# Fitting a minibinder to a Pseudomonas cyclophilin-like protein

The surface that the binder covers is made of strands and neighbouring loops, where aromatic rings and aliphatic side chains lie among polar and charged groups. It belongs to the target, a cyclophilin-like domain-containing protein from Pseudomonas. The binder is a helical miniprotein of 78 residues.

Target sequence, possibly a single domain of the protein: MRFFANGWKGFVLMAWLPVALSAPTAMEASRMWMTVGEQRFAIALDDNPSTRQLLTRLPLSLEMTDLHGNEKYATVQPPLPTQPYRPGTIQSGDFLLYGDDTLVVFYKTFDSSYRYSRLGRIDRPQDLAEVLGRGDVRVTFTLHE

Starting binder sequence: MKRKVPYEAVHAAEALLQEVLGDRVFDITDAEIFRVARALAREARRTGEDPFDLYDRLVDGRDVEDIRDELEELLAAA

The two are predicted to dock like this:
Amino acid sequence: MRFFANGWKGFVLMAWLPVALSAPTAMEASRMWMTVGEQRFAIALDDNPSTRQLLTRLPLSLEMTDLHGNEKYATVQPPLPTQPYRPGTIQSGDFLLYGDDTLVVFYKTFDSSYRYSRLGRIDRPQDLAEVLGRGDVRVTFTLHE
Amino acid sequence: MKRKVPYEAVHAAEALLQEVLGDRVFDITDAEIFRVARALAREARRTGEDPFDLYDRLVDGRDVEDIRDELEELLAAA
């Protein structure tokens, strides 16, 4: 029997309990994978409340929107915990959280005055622009290769 | 219930403010960024543009003094 999504799903802190069974620890150099078409990128995750929650939601397939030739972004639900900081300079390969619900993959280096929560870094940042392409792109995040 | 400012509009507002303020954009508050972002979002809805198309149009071919004037007009039209 399938329950309907009631109007309170934005308040549920336990909505993903069944999928939180075995999140890896960041102290063992937790690693996430980003797949775009046939290309794969390792992501070295920081260990923080944001990344711990994110890991419980994998695998995650997102249609990511291109923004201004610098980044791809997509929203996720439910919101993630945040620890905002100001990077000053965004680096190609940065994997950041805007607000509490927007995953951002940066593929260009540029200065920014805004605040993000840090999630990690994507390997081989020099390859990201070509592989991600100029428009919207489907990206899949997984725990394992 | 708080109205969420679209990510595109906040990013366009940051870019526009950076054109006018240069490095001083690091000294402004989130509230100031959001004030510009709301104005951009409102104007973009009025013209049928997305916020970055509006940003490009506001800066196209202008020096910093003219961009500042466009920003001030955008905020005043609120």

All structures and binding outcomes described here are computational predictions, not measurements. Each candidate is made by mutating the reference, the best binder so far, and is then compared with it. The starting design is the first reference.

## Helix 1, helix 3 and the binder's loops

Problem 1. What does Y7K, in helix 1, do to predicted binding?

Solution. The modelled interaction gets weaker, and the mutation is dropped. An aromatic ring gives way to a flexible, positively charged chain. Neither version of the binder is placed reliably on the target, so no particular contact can be blamed.

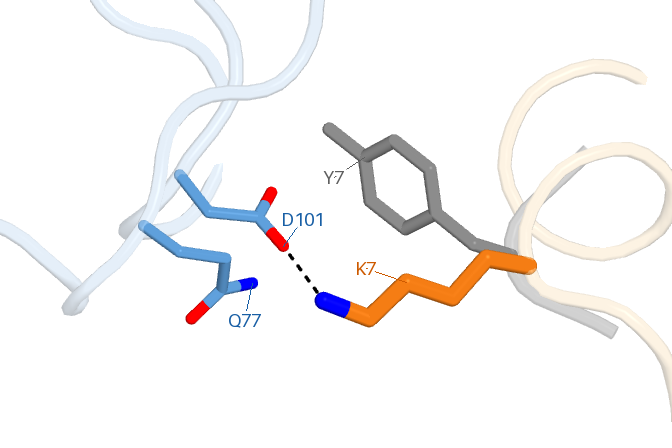
Y7K near target Q77 and D101, with the old binder laid onto the new pose, the old side chain in gray, the new one in orange and target residues in blue. These views use one predicted model apiece and draw its polar contacts as dashes; the description keeps to bonds found in a majority of the models.

Problem 2. How does the binder respond to V10W, also in helix 1?

Solution. The predicted effect is neutral, so V10 stays. Tryptophan is far bulkier than valine, but the binder's position is uncertain with either.

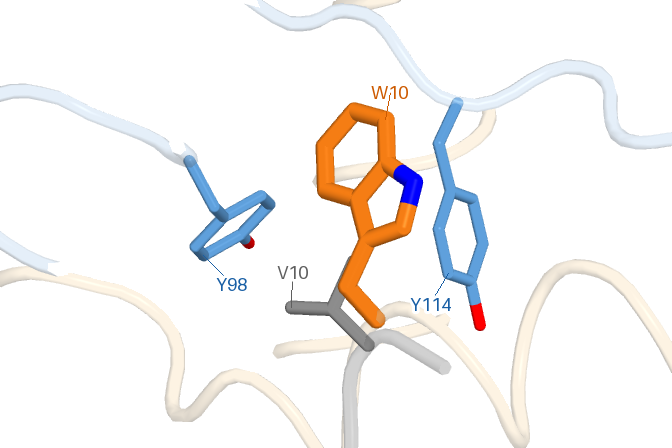
V10W beside target Y98 and Y114.

Problem 3. F52Q replaces a ring in helix 3 with a polar amide. What follows?

Solution. The modelled interaction is about the same, and the reference stands. With no dependable pose before or after, this says little about what position 52 needs in a formed interface.

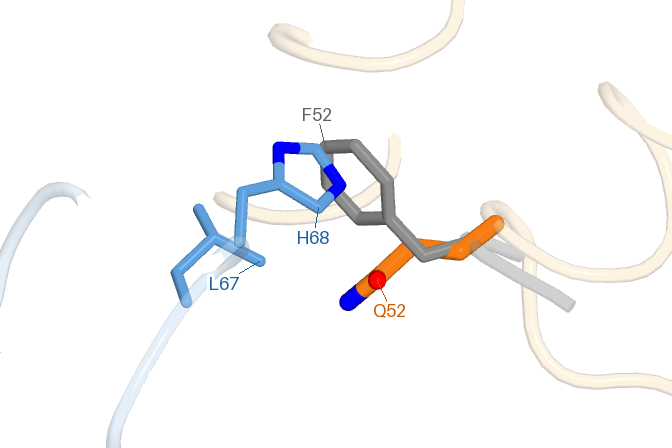
F52Q with target L67 and H68.

Problem 4. What is the effect of K4L+Y7H, in the opening loop and helix 1?

Solution. The predicted effect is negative, and neither mutation is kept. The loop loses a positive charge while the helix receives a smaller, more polar ring. Docking remains unresolved, and the two contributions cannot be separated.

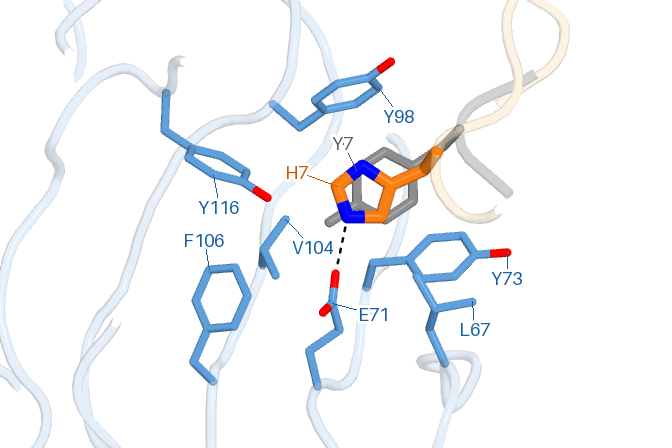
Y7H among target L67, E71, Y73, Y98 and Y116.

Problem 5. How does Y7M+E8Y, at adjacent positions in helix 1, fare?

Solution. This candidate has a weaker modelled interaction and is set aside. It removes a ring at position 7 and puts one in place of the acid at position 8. Without a trustworthy pose, contacts cannot explain the loss.

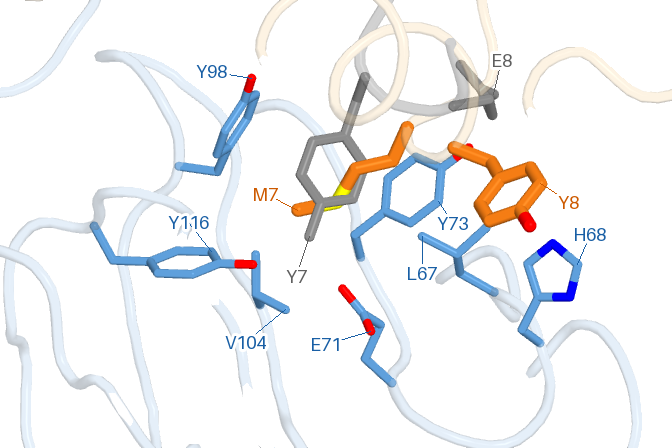
Y7M+E8Y with target L67, H68, E71, Y73 and Y98.

Problem 6. What happens with F26L, in the loop after helix 1?

Solution. Predicted binding hardly moves, so F26 remains. Leucine keeps the position hydrophobic without the ring, and the binder still has no well-defined place on the target.

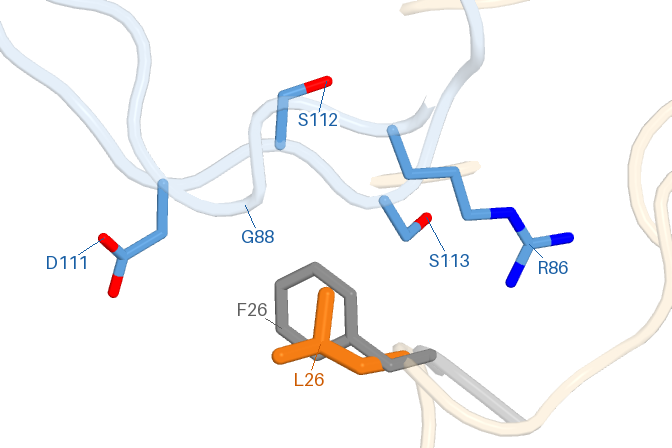
F26L near target R86, G88, D111, S112 and S113.

Problem 7. V10A shortens a side chain in helix 1. What is the result?

Solution. The predicted effect is neutral, and valine is retained. The pose is still uncertain, and in this setting neither shrinking nor enlarging residue 10 makes a clear difference.

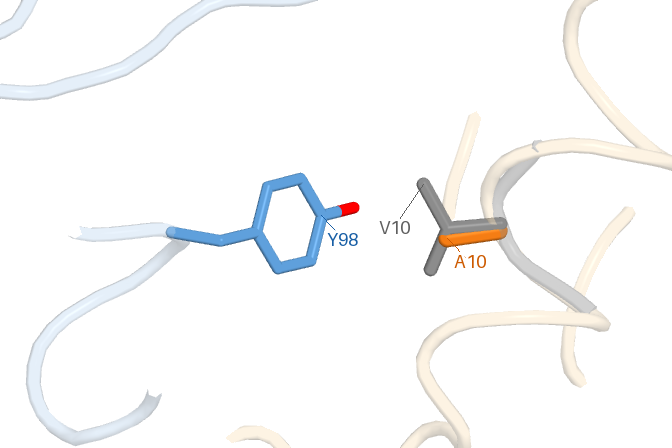
V10A beside target Y98, with the old binder superimposed on the new pose.

Problem 8. What comes of H11N+F52W, in helices 1 and 3?

Solution. The modelled interaction stays level, and the pair is not adopted. A small amide replaces histidine and a larger ring replaces phenylalanine, without settling the binder's placement. The mutations may each matter little here, or they may offset one another.

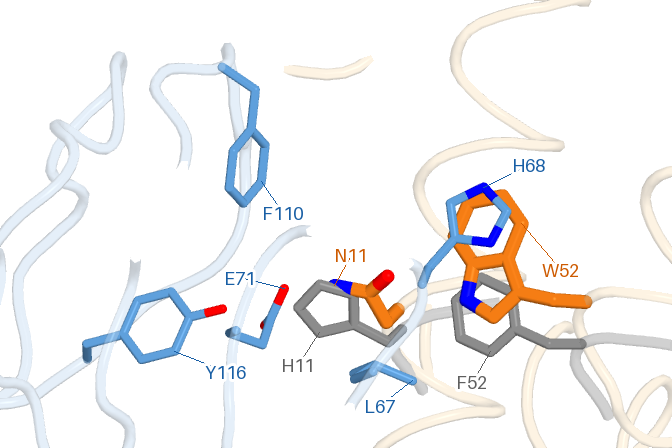
H11N+F52W with target L67, H68, E71, F110 and Y116.

## Helix 2

Problem 9. F34D exchanges a hydrophobic ring in helix 2 for a short acid. How does the prediction respond?

Solution. The modelled interaction gets stronger, and this candidate becomes the reference. The binder now has a credible pose, in which its D34 forms a hydrogen bond with target Y114. A carboxylate can accept a hydrogen bond from a tyrosine hydroxyl, as phenylalanine cannot, which plausibly helps locate helix 2.

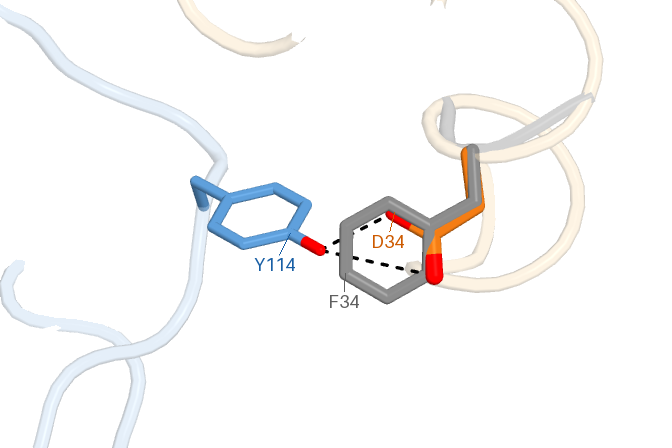
F34D beside target Y114, with the old binder overlaid on the new pose.

## The middle of helix 1, and helix 4

Problem 10. With D34 in place, what does H11R in helix 1 do?

Solution. The predicted effect is strongly positive, and R11 is carried forward. Binder H11 rests against target L67. Arginine keeps that contact, reaches target E71 and F110, and forms a salt bridge with E71. Its length and charge probably suit a patch where an acid sits among hydrophobic groups. Elsewhere, binder K4 gains contact with target Y98, while binder E14 loses its packing against target S113.

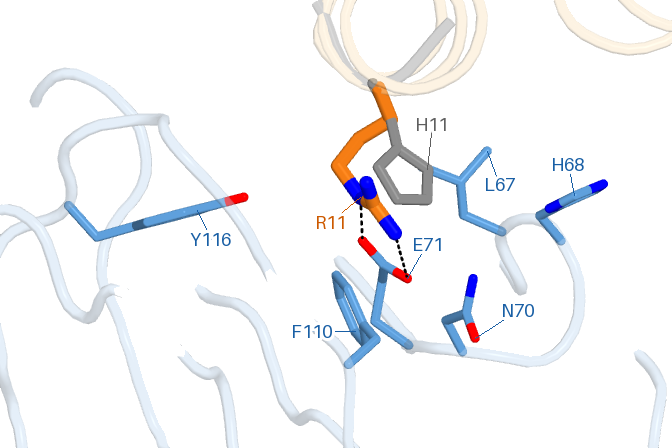
H11R among target L67, E71, F110 and Y116.

Problem 11. A76E adds a negative charge to helix 4. What is the outcome?

Solution. The modelled interaction is essentially unchanged, so A76 stays. Neither alanine nor glutamate makes lasting contact with the target, which likely explains the indifference.

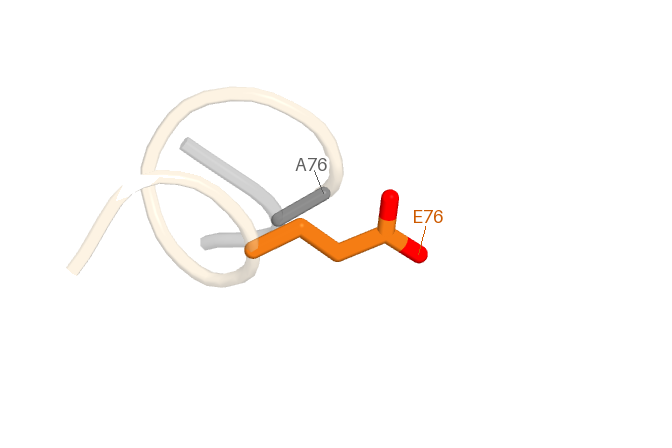
A76E, with no target residue near enough to be drawn.

Problem 12. How does R11Y, in helix 1, compare with the reference?

Solution. The modelled interaction gets much weaker, and arginine is kept. Tyrosine still lies against target L67, and it adds contact with target H68 and a hydrogen bond to target N70. However, it gives up target F110 and E71, including the salt bridge, and the new contacts apparently cannot compensate. Packing is also lost between binder K4 and target Y98, and between binder D30 and target Y114.

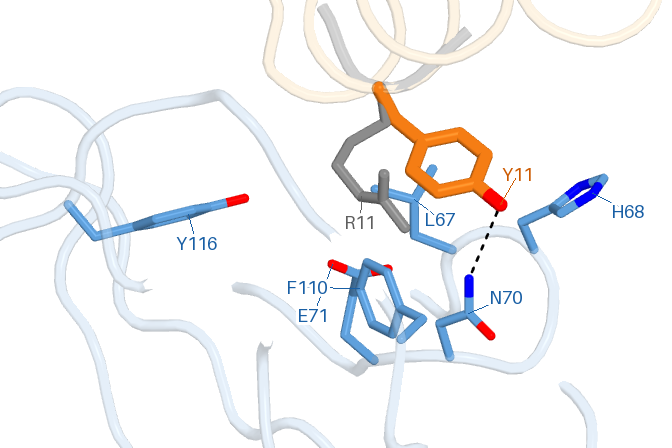
R11Y with target L67, H68, N70, E71 and F110.

Problem 13. What does V10A+R11N do to this stretch of helix 1?

Solution. The predicted effect is strongly negative, and both mutations are discarded. In the reference, binder V10 sits against target Y98 and Y114, while binder R11 engages target L67, E71 and F110. With both side chains shortened, the binder can no longer be placed reliably. Loss of the salt bridge is a likely contributor, given R11Y, but V10A may share the blame.

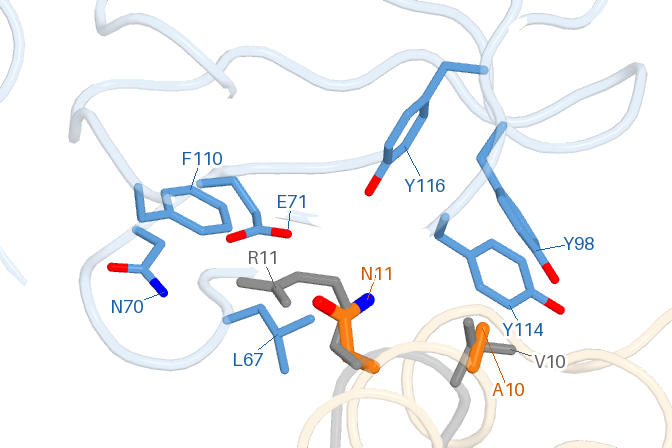
V10A+R11N with target L67, E71, Y98, F110 and Y114.

## The opening loop and the far end of helix 1

Problem 14. V5T+A15V adds a hydroxyl to the opening loop and bulk to helix 1. What happens?

Solution. The predicted effect is positive, and both mutations enter the reference. Binder residue 5 makes a backbone hydrogen bond to target Y98 as either valine or threonine. Binder A15 has no persistent partner, and V15 only grazes target H68.

The clearer changes lie elsewhere. Binder E8 gains packing against target Y73, binder I33 meets target S113, and binder D34 forms a salt bridge with target R115, while binder F26 leaves target S112 and S113. A small shift in how the binder sits may explain the gain, but neither mutation can be credited alone.

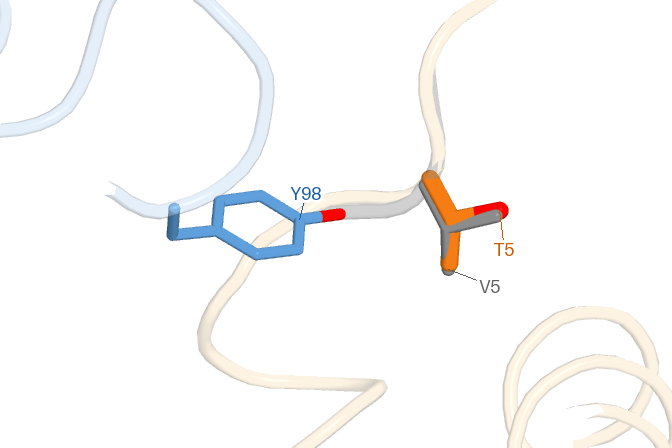
V5T beside target Y98.

Problem 15. What is the effect of Q18Y, farther along helix 1?

Solution. Predicted binding holds steady, and Q18 is retained. Glutamine and tyrosine each form a hydrogen bond with the backbone of target D111. Either donor seems to serve, with no evident benefit from the ring.

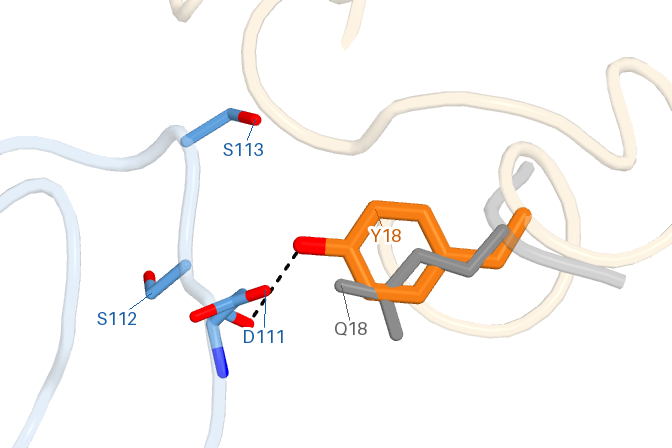
Q18Y near target D111, S112 and S113.

## The surface around target L67

Problem 16. How does F52W, in helix 3, fare on its own in the current reference?

Solution. The modelled interaction becomes far weaker, so F52 stays. Both rings contact target L67 and H68, so the local partners do not explain the drop. Binder E8 loses its packing against target Y73, however, and binder F26 moves against target G88, D111 and S112. The larger ring may push the binder into a poorer position. That cost could go unseen in H11N+F52W, where there is no settled pose to disturb.

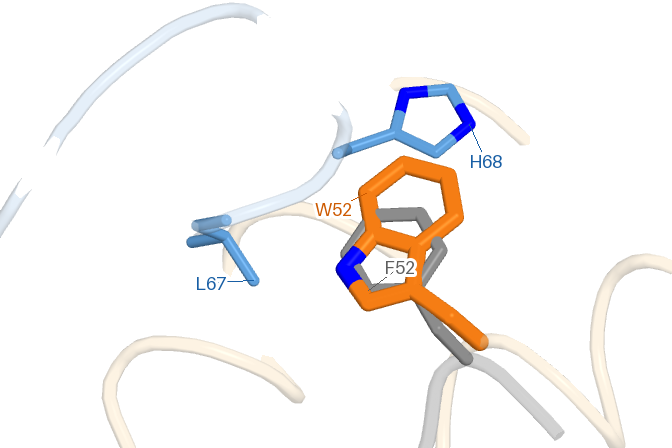
F52W with target L67 and H68.

Problem 17. Y7L puts an aliphatic side chain in place of a ring in helix 1. What results?

Solution. The predicted effect is about neutral, and the reference keeps Y7. Tyrosine contacts target L67, E71, Y73, Y98, V104 and Y116, with hydrogen bonds to E71 and Y116. Leucine retains only the packing against target L67, Y73 and Y98. Meanwhile, binder R11 gains a hydrogen bond to target Y116 and loses its packing against target E71. The remaining hydrophobic contact, perhaps helped by that new bond, appears to be enough.

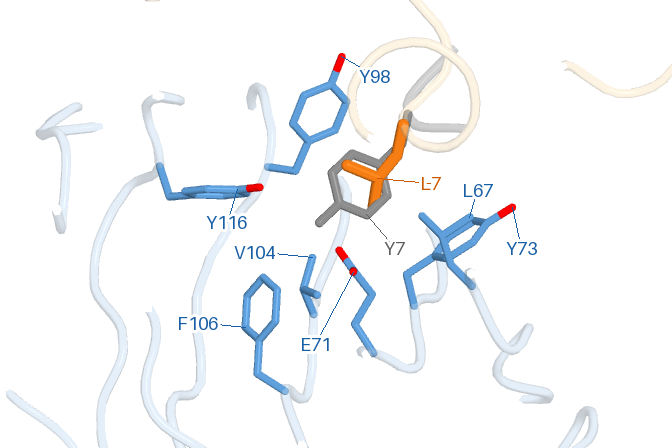
Y7L among target L67, E71, Y73, Y98, V104 and Y116.

Problem 18. What does E8L do at the neighbouring position in helix 1?

Solution. A much weaker modelled interaction results, and the mutation is rejected. Binder E8 lies against target L67 and Y73 and forms a hydrogen bond with Y73. Leucine keeps only the L67 contact, and its side chain cannot accept a hydrogen bond, which probably accounts for part of the loss.

The changes also spread along the binder. Its R11 loses packing against target E71, and its Q18 loses the bond to the backbone of target D111. A new hydrogen bond from binder E14 to target S113, and contacts from binder F26 to target S112 and S113, do not appear to make up the difference.

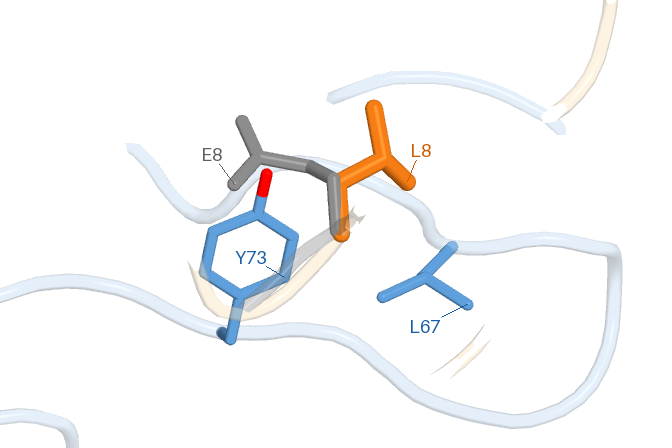
E8L beside target L67 and Y73.

## The whole interface

The best design overall is candidate 14, which carries V5T+H11R+A15V+F34D. Its modelled interaction is far stronger than that of the starting design, and its interface is predicted with confidence.

Final binder sequence: MKRKTPYEAVRAAEVLLQEVLGDRVFDITDAEIDRVARALAREARRTGEDPFDLYDRLVDGRDVEDIRDELEELLAAA

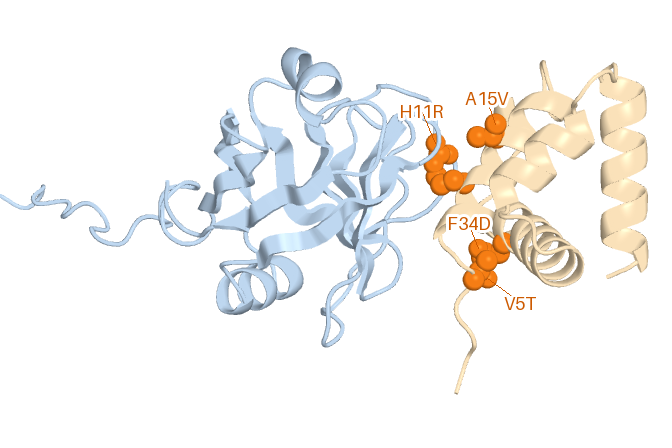
The final complex, with the target in pale blue, the binder in pale orange and the side chains that differ from the start as orange spheres.

The predictions favor a binder whose helix 1 carries much of the interface. Position 11 does best with a long, positively charged side chain, arginine, which pairs with target E71 and lies against target L67 and F110. Position 8 favors glutamate, a hydrogen-bond acceptor for target Y73. Position 7 appears to need hydrophobic bulk against target L67, Y73 and Y98, which either tyrosine or leucine supplies. Binder V10 contacts target Y98 and Y114, although it is never changed alone in a reliably docked design.

Along the target's loops, the predictions favor polar partners. An aspartate at binder position 34 engages target Y114 and R115, and position 18 accepts either glutamine or tyrosine as a donor to the backbone of target D111. The final model also has salt bridges from binder D30 to target R115 and from binder K4 to target D101, though their separate value is untested. Beside target L67 and H68, phenylalanine is preferred to tryptophan at binder position 52. Binder T5 and V15 are supported only as a pair.

The choices predicted to be unfavorable are lysine at binder position 7, leucine at 8, phenylalanine at 34, tryptophan at 52 in the docked binder, and giving up the arginine at 11. On this surface, matching charges and hydrogen-bond partners is expected to help more than adding larger rings.